The target was a CRM domain-containing protein from Verrucomicrobiota, possibly a single domain of the full protein. Its site spanned two helices and the loops around them, and the binder was an antibody Fv.

Target sequence: MSDGLNAKLPGPLLRRLKSMGQLLPPTLMIGKQGLSPEFMRSLDAELEGRELVKIKFTAFKAEKKELVKKLALDSSSHLVMRVGNVAVLYRQNSDAAKRRISG

Starting antibody: VH: DVQLQESGPSLVKPSQTLSLTCSVTGDKFGFDAKSWIRKFPGNRLEYMGYVDYGGKASYNPSLKSRISITRDTSKNQYYLDLNSVTTEDTATYYCANTMLSYWGQGTLVTVSA VL: DIVLTQSPATLSVTPGNSVSLSCRASQSVRRELHWYQQKSHESPRLLIKYSSRRQSGIPSRFRGRGRGTRFRLSINSVETEDFGMYFCQQGNNDPWTFGGGTKLEIK

Backbone model:
């Protein structure tokens, strides 16, 4: 089993992340341009700085369930929750000094 | 399962336009960009540019005056046009998705008189 | 353009031994450095994203590390299927650029 995306989050951490995620404002939006290199770069920067990121769908609302899985894979992150037209992704910073969320 | 396949001529004369097609199959959730990358003799890779799902393109500045990348949503096809080619454009041309995690098989294009 | 310099250009190794491949960027690319394998007559295969995040299906003997300007790909106990070309690629700045590659060959 790889050390990366395929490892499941511990249950207590996941519950904590969901709790924190409910309070987050969305900081990124997925519009008609889809998953462009520019969007993926912005997502990576947000994950590196915040570890827990909320994304809002302004397009692709019918496809969002599968699209969030693709986003998690492509950003090497975990899908924490998806409610309505928002999704929360988590990626622990590989630099321990920059971690904001203990788990 | 996502598959990308490049197609087009294998031989192009100098000063002509190189035109290639990337056909995408099995991509139910293909809301990402498609990129073109080429590999020169001698193993040098060059990222050429992309077109995103909404049709907006972005190009390597070294090619900007000669390159066009477009898409046809009804055919799930993505196109590369490279104008005014020279023998230095001889390369294997690949299409790939945004994260470069799925690549086509590549197509060798030789530019020769 | 950000220049990625890979070294060595060629690395000869007996299967079972371990190797480390280097990629150096001309300026910081943070952790947006990715590694690819390309065997003869095949397309590039993504091994590692974001410096250290191994892709699904990639054996655990492949490990990446580094940030900023200096990156390494390690292969612990090289297997015969590992021989081929290895490229690094940065996604931090436009245009995206690739390193010149390291050829891993049997000694």
């Amino acid at each position: 089993m790889s050390d990366g995306l395929n490892a499941k989050l511990p249950g207590p951490l996941l519950r904590r992340l969901k709790s924190m995620g409910q309070l987050l404002p969305p900081t990124l939006m997925i519009g008609k341009q889809g998953l462009s290199p520019e969007f993926m770069r912005s997502l990576d920067a947000e994950l590196e700085g915040r570890e827990l990121v909320k994304i809002k769908f302004t397009a692709f609302k019918a496809e969002k369930k599968e699209l969030v899985k693709k986003l998690a894979l492509d950003s090497s992150s975990h899908l924490v929750m998806r409610v309505g037209n928002v999704a929360v992704l988590y990626r622990q910073n590989s630099d321990a000094a920059k971690r904001r969320i203990s788990g | 399962d996502v598959q990308l396949q490049e197609s087009g001529p294998s031989l192009v004369k100098p000063s002509q336009t190189l035109s290639l097609t990337c056909s995408v199959t099995g991509d139910k959730f293909g809301f990402d960009a498609k990129s073109w990358i080429r590999k020169f003799p001698g193993n040098r890779l060059e990222y050429m540019g992309y077109v995103d799902y909404g049709g907006k393109a972005s190009y390597n500045p070294s090619l900007k005056s000669r390159i066009s990348i477009t898409r046809d949503t009804s055919k799930n096809q993505y196109y590369l046009d490279l104008n005014s080619v020279t023998t230095e454009d001889t390369a294997t041309y690949y299409c790939a998705n945004t994260m470069l995690s799925y690549w086509g098989q590549g197509t060798l294009v030789t530019v020769s008189a | 353009d950000i220049v990625l310099t890979q070294s060595p250009a060629t690395l000869s190794v007996t299967p079972g031994n371990s190797v480390s491949l280097s990629c150096r960027a001309s300026q910081s690319v943070r952790r947006e450095l990715h590694w690819y394998q390309q065997k003869s007559h095949e397309s590039p295969r993504l091994l590692i994203k974001y410096s250290s995040r191994r892709q699904s299906g990639i054996p655990s003997r492949f490990r990446g590390r580094g940030r900023g300007t200096r990156f390494r790909l390690s292969i612990n106990s090289v297997e015969t299927e590992d021989f081929g070309m290895y490229f690094c690629q940065q996604g931090n700045n436009d245009p995206w650029t690739f390193g010149g590659g390291t050829k891993l060959e049997i000694k």

Every structure and binding effect described here was inferred by computation, and none was observed in an experiment. Numbering runs sequentially along each chain, and residues without a heavy-chain or light-chain label belong to the target.

At the outset, the heavy chain lay against the stretch from Gln33 to Glu38 and the neighbouring Phe60, Leu67 and Lys70. The light chain faced Arg41, Asp44, Ser76 and the loop from Arg91 to Asp95. Each candidate was compared with the baseline, the best design up to that point.

The first candidate was heavy-chain p.Ala33Tyr + light-chain p.Gln55His. The alanine, in CDR-H1, rested on Pro37, while the glutamine only grazed Ser76. The modelled interface deteriorated. The tyrosine reached Ser36 as well as Pro37, and the histidine made no lasting contact. The pose shifted, breaking the backbone hydrogen bond between heavy-chain Tyr53 and Gln33, perhaps because the new ring needed too much room.

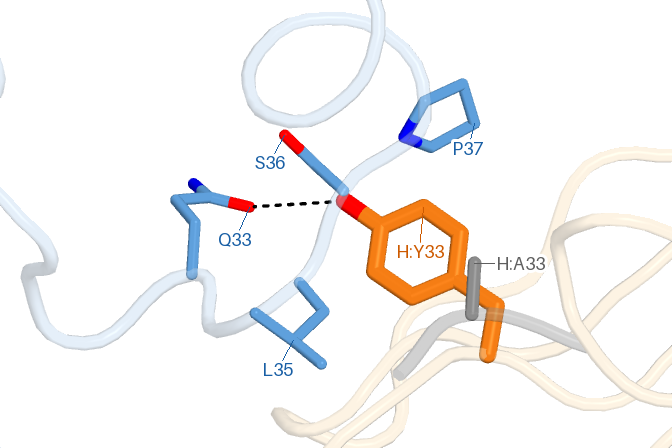
Heavy-chain p.Ala33Tyr beside Gln33, Leu35, Ser36 and Pro37, with the old side chain gray, the new one orange and target residues blue. Throughout, dashed lines are the polar contacts of just the one model drawn; some don't hold up in repeat predictions, and the text doesn't count them.

Next came heavy-chain p.Phe29Ile + light-chain p.Tyr50Ser. The phenylalanine lay against Glu66, and the CDR-L2 tyrosine against Asp44 and Ser75. Together they were expected to reduce affinity. Isoleucine touched Lys70 instead, serine hardly reached Asp44, and nearby light-chain hydrogen bonds to Ser94 and Leu73 disappeared. The tyrosine's broad ring may have been steadying that side.

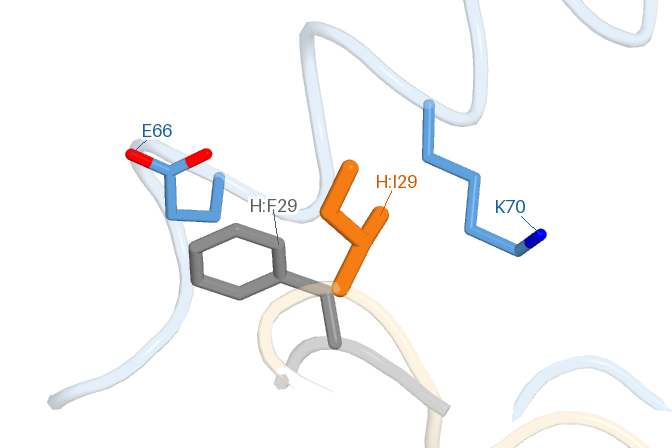
Heavy-chain p.Phe29Ile with Glu66 and Lys70.

In heavy-chain p.Phe31Tyr + light-chain p.Lys49Thr, the original phenylalanine sat among Phe60, Glu63 and Leu67, its backbone hydrogen-bonded to that of Leu35. The lysine, a framework residue, bonded to the backbone of Leu73 and Asp74. The result was a deterioration of the modelled interface. Tyrosine kept the ring's contacts, but threonine fell short of those backbone groups, making the lost lysine the likelier cause.

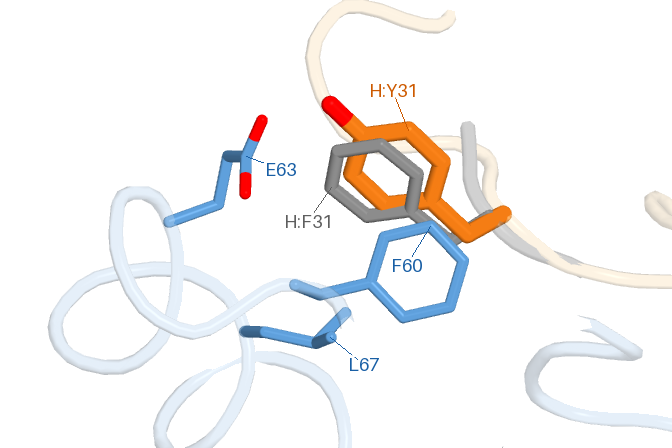
Heavy-chain p.Phe31Tyr among Phe60, Glu63 and Leu67.

Heavy-chain p.Asp52Ser + light-chain p.Arg53Phe replaced an aspartate lying against Gln33 and Ser36, and an arginine that touched Ser76, bonded to the Gln92 backbone and sat near the similarly charged Arg91. The modelled interface improved, and this became the baseline. Serine hydrogen-bonded to Gln33, while phenylalanine spread over Gly4, Leu5, Ser76 and Arg91. Relief of repulsion, added nonpolar packing and the serine's bond could all have contributed.

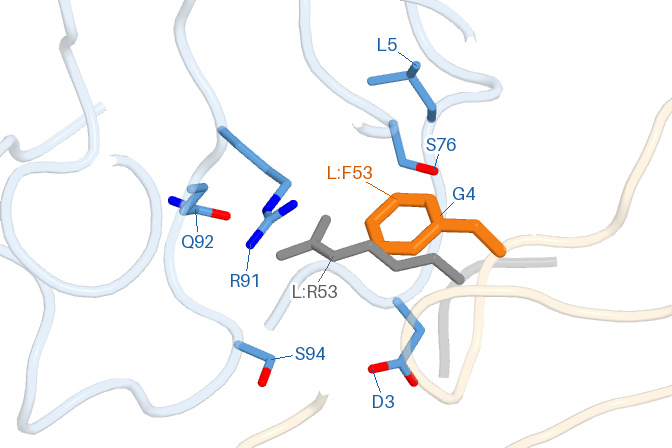
Light-chain p.Arg53Phe with Gly4, Leu5, Ser76, Arg91 and Gln92.

Heavy-chain p.Tyr50Gln + p.Ser52Thr then altered CDR-H2, where the tyrosine covered Pro37 and the serine bonded to Gln33. Affinity was expected to fall. Both new residues kept those partners, though heavy-chain Thr98 left Ser36 and light-chain Glu32 left Asp44. The contacts gave no clear explanation, but an aromatic face generally suits a proline ring better than an amide does.

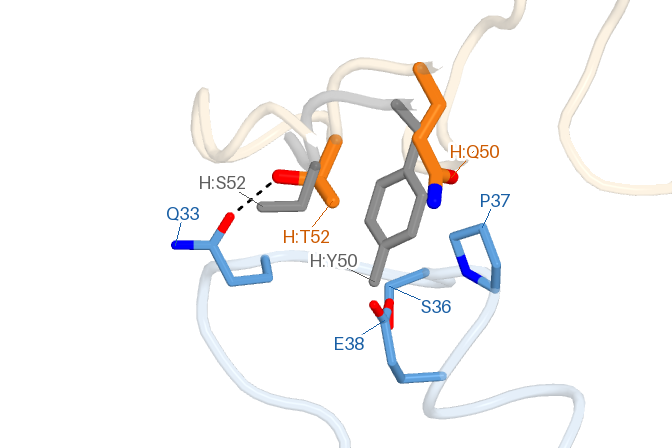
Heavy-chain p.Tyr50Gln + p.Ser52Thr near Gln33, Ser36, Pro37 and Glu38.

Another candidate carried heavy-chain p.Asp32Arg + p.Gly54Phe. The aspartate touched Leu35 and formed a salt bridge with Lys70, and the glycine just brushed Lys32 and Gln33. This pair was expected to reduce affinity sharply. The complex could not be placed with confidence, so its new contacts were unknown. A positive charge facing Lys70 and a bulky ring in place of glycine were both plausible causes.

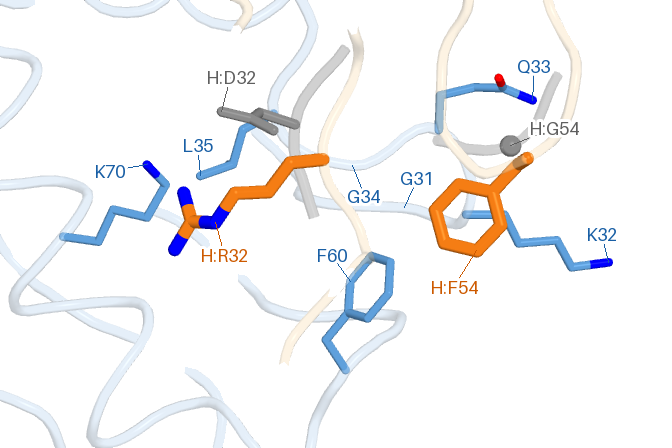
Heavy-chain p.Asp32Arg + p.Gly54Phe, laid onto the earlier design's pose, near Lys32, Gln33, Leu35 and Lys70.

Heavy-chain p.Asp32Thr + p.Lys56His exchanged the same partner of Lys70, along with a lysine that paired with Glu38 and bonded to Gln33 through its backbone. The modelled interface deteriorated severely. Threonine still touched Leu35 and Lys70, and histidine kept the backbone bond, but both salt bridges were gone. With so little else changed, charge pairing probably mattered, although the two losses could not be separated.

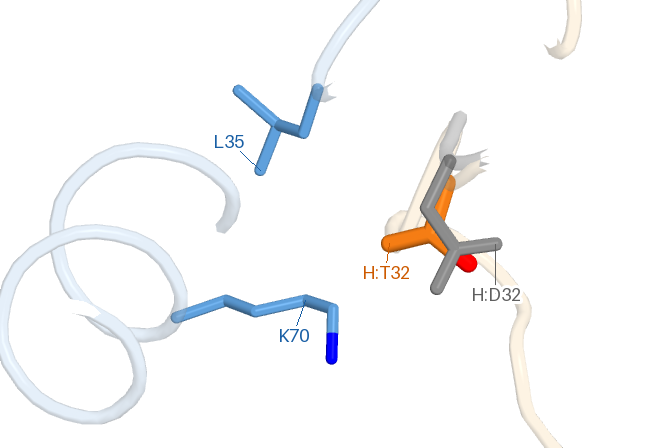
Heavy-chain p.Asp32Thr beside Leu35 and Lys70.

With light-chain p.Arg30Lys + p.Phe53Leu, the outgoing residues were an arginine that paired with Asp44 and touched Ala45, and the ring lying over Gly4, Leu5, Ser76 and Arg91. These replacements were expected to reduce affinity. Lysine found no stable partner, leucine lost Gly4, and other light-chain links to Leu73, Ser94 and Asp95 lapsed. Preserving charge and hydrophobicity apparently did not preserve the fit.

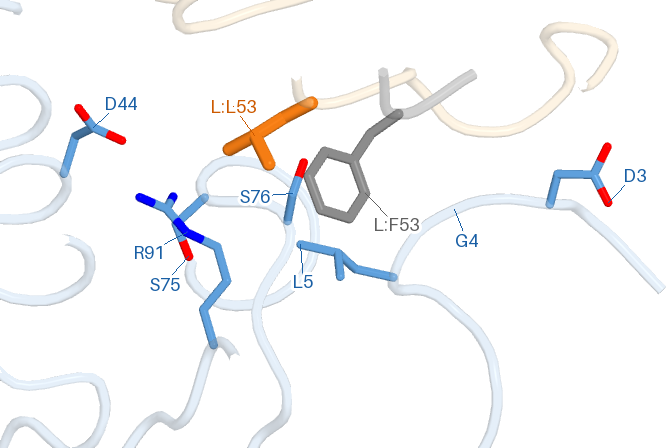
Light-chain p.Phe53Leu with Gly4, Leu5, Ser76 and Arg91.

Light-chain p.Ser52Arg + p.Trp96Tyr involved a CDR-L2 serine with no regular target contact and a CDR-L3 tryptophan resting on Pro37. The candidate was expected to enhance affinity, and both replacements entered the baseline. Arginine bonded to the Gln92 backbone and lay against Ser94, despite the nearby charge of Arg91. Tyrosine only skimmed Pro37 and Arg41, while the backbone of light-chain Asn92 gained a bond to Arg41. The added hydrogen bonds may have outweighed the lost packing.

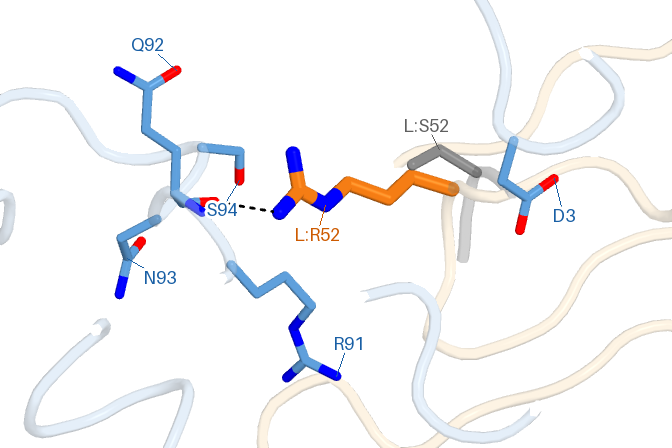
Light-chain p.Ser52Arg beside Arg91, Gln92 and Ser94.

In heavy-chain p.Gly55Tyr + light-chain p.Phe53Leu, the glycine had been at the edge of Gln33, and the phenylalanine against Ser76 and Arg91. Here the modelled interface deteriorated greatly. Tyrosine gained no real contact, leucine touched Leu5 and Ser76 but not Arg91, and heavy-chain Asp32 left Leu35. These small changes hardly explained so large an effect; the loop may have needed glycine's backbone freedom.

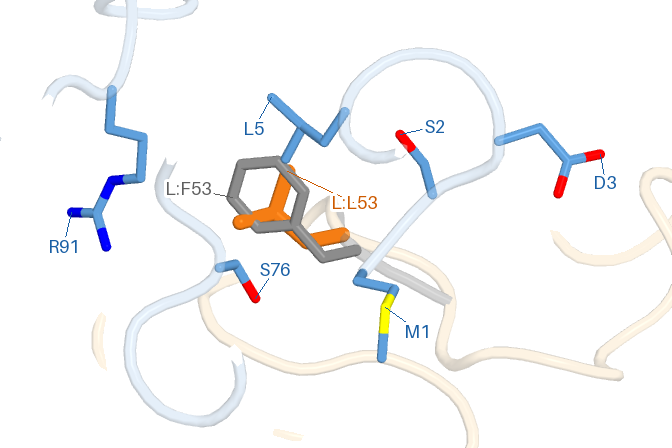
Light-chain p.Phe53Leu with Leu5, Ser76 and Arg91.

Heavy-chain p.Gly30Arg + p.Phe31Tyr changed a glycine that grazed Lys70 and the ring seated among Phe60, Glu63 and Leu67. The modelled interface improved, giving a new baseline. Tyrosine retained that seat and added a hydrogen bond to Glu63. Arginine had no consistent partner, but heavy-chain Ala33 regained Pro37 and heavy-chain Thr98 reached Leu35. The hydroxyl, a subtly resettled loop, or both might have been responsible.

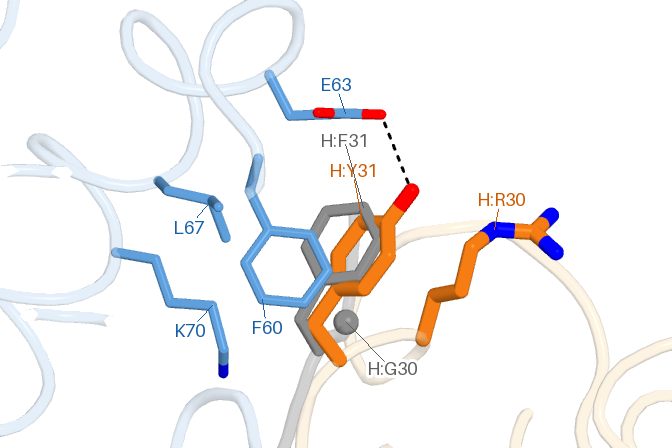
Heavy-chain p.Gly30Arg + p.Phe31Tyr near Phe60, Glu63, Leu67 and Lys70.

Heavy-chain p.Tyr31Asp + p.Lys56Asp put acids in place of that tyrosine and the lysine paired with Glu38. A reduction in affinity was expected. Heavy-chain Asp31 formed a salt bridge with Lys70 and still touched Phe60 and Leu67, but lost Glu63, while heavy-chain Asp56 could not pair with Glu38. The new bridge seemingly did not repay the loss of the ring and the old bridge.

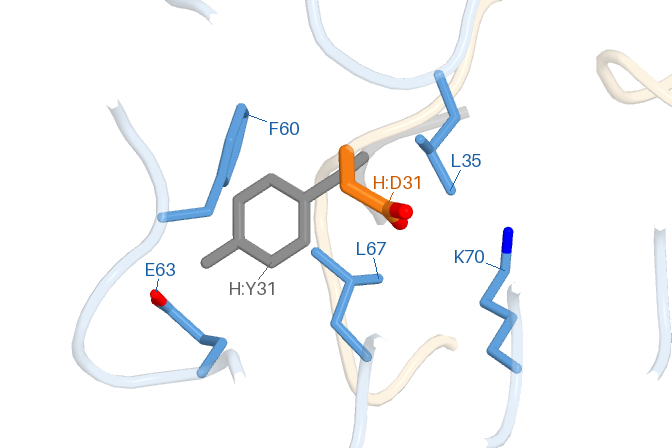
Heavy-chain p.Tyr31Asp with Leu35, Phe60, Glu63, Leu67 and Lys70.

The following candidate was heavy-chain p.Lys28Met + light-chain p.Arg31Asp. The lysine scarcely met Lys70, whereas the arginine paired with Glu48 and hydrogen-bonded to Ser94. The modelled interface was about as good as before, so the baseline stood. Methionine stayed peripheral. Aspartate paired with Arg91 but approached the acidic Asp44 and Glu48, and light-chain Arg67 picked up Glu48. On this mixed-charge surface, gains and losses probably cancelled.

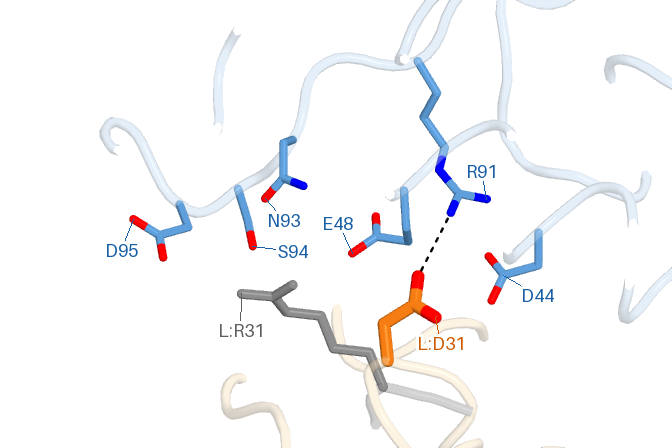
Light-chain p.Arg31Asp among Asp44, Glu48, Arg91 and Ser94.

Heavy-chain p.Tyr31Phe + light-chain p.Arg30Gly removed the hydroxyl bonded to Glu63 and the arginine paired with Asp44. Expected affinity was essentially unchanged, and neither replacement was kept. Both interactions vanished, while phenylalanine held the ring's packing and the backbone bond to Leu35. This suggested that neither lost interaction was essential, and cast doubt on the hydroxyl as the source of the earlier gain.

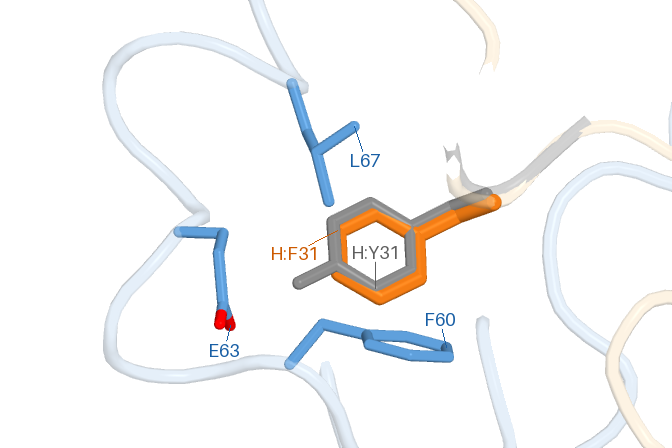
Heavy-chain p.Tyr31Phe among Phe60, Glu63 and Leu67.

Heavy-chain p.Tyr31Phe + p.Ser52Tyr combined the same hydroxyl removal with replacement of the serine bonded to Gln33. The modelled interface deteriorated markedly. Phenylalanine again lost only its link to Glu63. The new tyrosine bonded to Ser36 and Glu38, but the serine's bond to Gln33 was gone, as were heavy-chain Thr98's bond to Leu35 and heavy-chain Ala33's contact with Pro37. Since phenylalanine had just been tolerated, bulk at heavy-chain position 52 was the likelier cause.

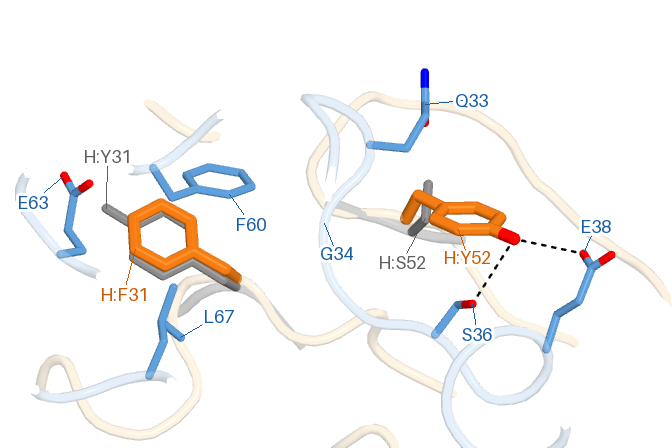
Heavy-chain p.Tyr31Phe + p.Ser52Tyr with Gln33, Ser36, Glu38, Phe60, Glu63 and Leu67.

Light-chain p.Glu32Leu + p.Ser51Ala replaced a glutamate close to the similarly charged Asp44 and a serine with no persistent contact. Little change in affinity was expected, and the baseline was retained. Leucine removed the repulsion and lay against Arg41 and Asp44, while alanine stayed clear of the target. Light-chain Lys49 lost its bond to Asp74, which may have offset any benefit.

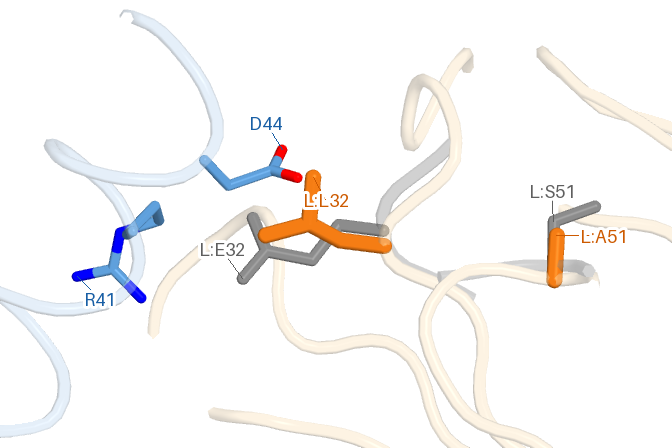
Light-chain p.Glu32Leu + p.Ser51Ala near Arg41 and Asp44.

Heavy-chain p.Gly54Leu + p.Thr98Glu changed the glycine bordering Lys32 and Gln33, and a CDR-H3 threonine that bonded to the Leu35 backbone and touched Leu35, Ser36 and Pro37. The pair was expected to reduce affinity substantially. Leucine pressed against Lys32 and Gln33, and heavy-chain Tyr53 lost its backbone bond to Gln33. Glutamate gave up the Leu35 bond and brought negative charge near Asp74. Either replacement could have unsettled the hold on this loop.

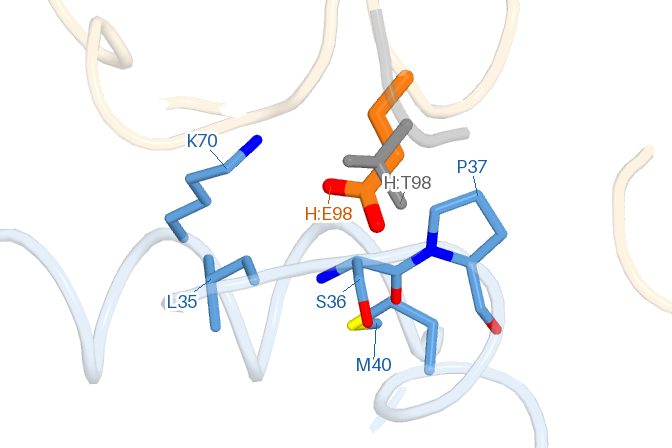
Heavy-chain p.Thr98Glu with Leu35, Ser36, Pro37, Met40 and Lys70.

The best design overall therefore carried heavy-chain p.Gly30Arg + p.Phe31Tyr + p.Asp52Ser and light-chain p.Ser52Arg + p.Arg53Phe + p.Trp96Tyr. Its modelled interface was confidently placed and greatly improved over the start, with light-chain Arg52 also pairing with Glu48.

Final antibody: VH: DVQLQESGPSLVKPSQTLSLTCSVTGDKFRYDAKSWIRKFPGNRLEYMGYVSYGGKASYNPSLKSRISITRDTSKNQYYLDLNSVTTEDTATYYCANTMLSYWGQGTLVTVSA VL: DIVLTQSPATLSVTPGNSVSLSCRASQSVRRELHWYQQKSHESPRLLIKYSRFRQSGIPSRFRGRGRGTRFRLSINSVETEDFGMYFCQQGNNDPYTFGGGTKLEIK

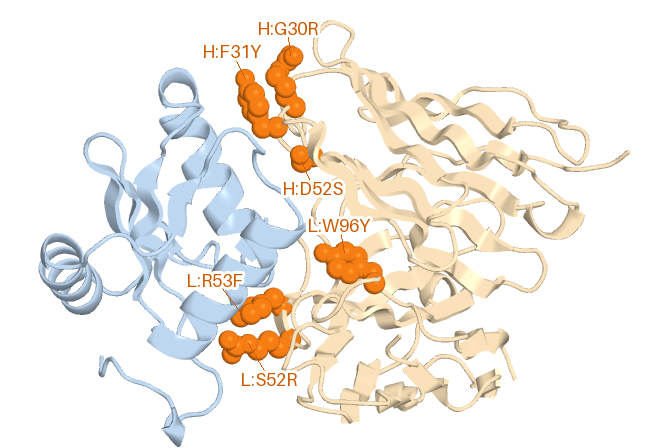
The whole final complex, with the target pale blue, the binder pale orange and side chains that differ from the start as orange spheres.

Because the replacements came in pairs, the lessons for single positions remained inferences. Above all, the predictions favored a close fit along Gln33 to Pro37, with backbone hydrogen bonds to Gln33 and Leu35. That meant alanine at heavy-chain position 33, serine at 52, glycines at 54 and 55, and threonine at 98. Around this core they favored phenylalanine or tyrosine at heavy-chain position 31 against Phe60 and Leu67, heavy-chain Tyr50 over Pro37, and heavy-chain Asp32 and Lys56 opposite Lys70 and Glu38.

On the other side, the predictions favored light-chain Tyr50 and Phe53 as broad surfaces against Asp44, Leu5, Ser76 and Arg91, with light-chain Lys49 and Arg52 reaching the target backbone. Light-chain positions 30 to 32 tolerated several charge changes. What the predictions disfavored was bulk beside the Gln33 loop, loss of the heavy-chain salt bridges, and smaller side chains in place of the CDR-L2 rings.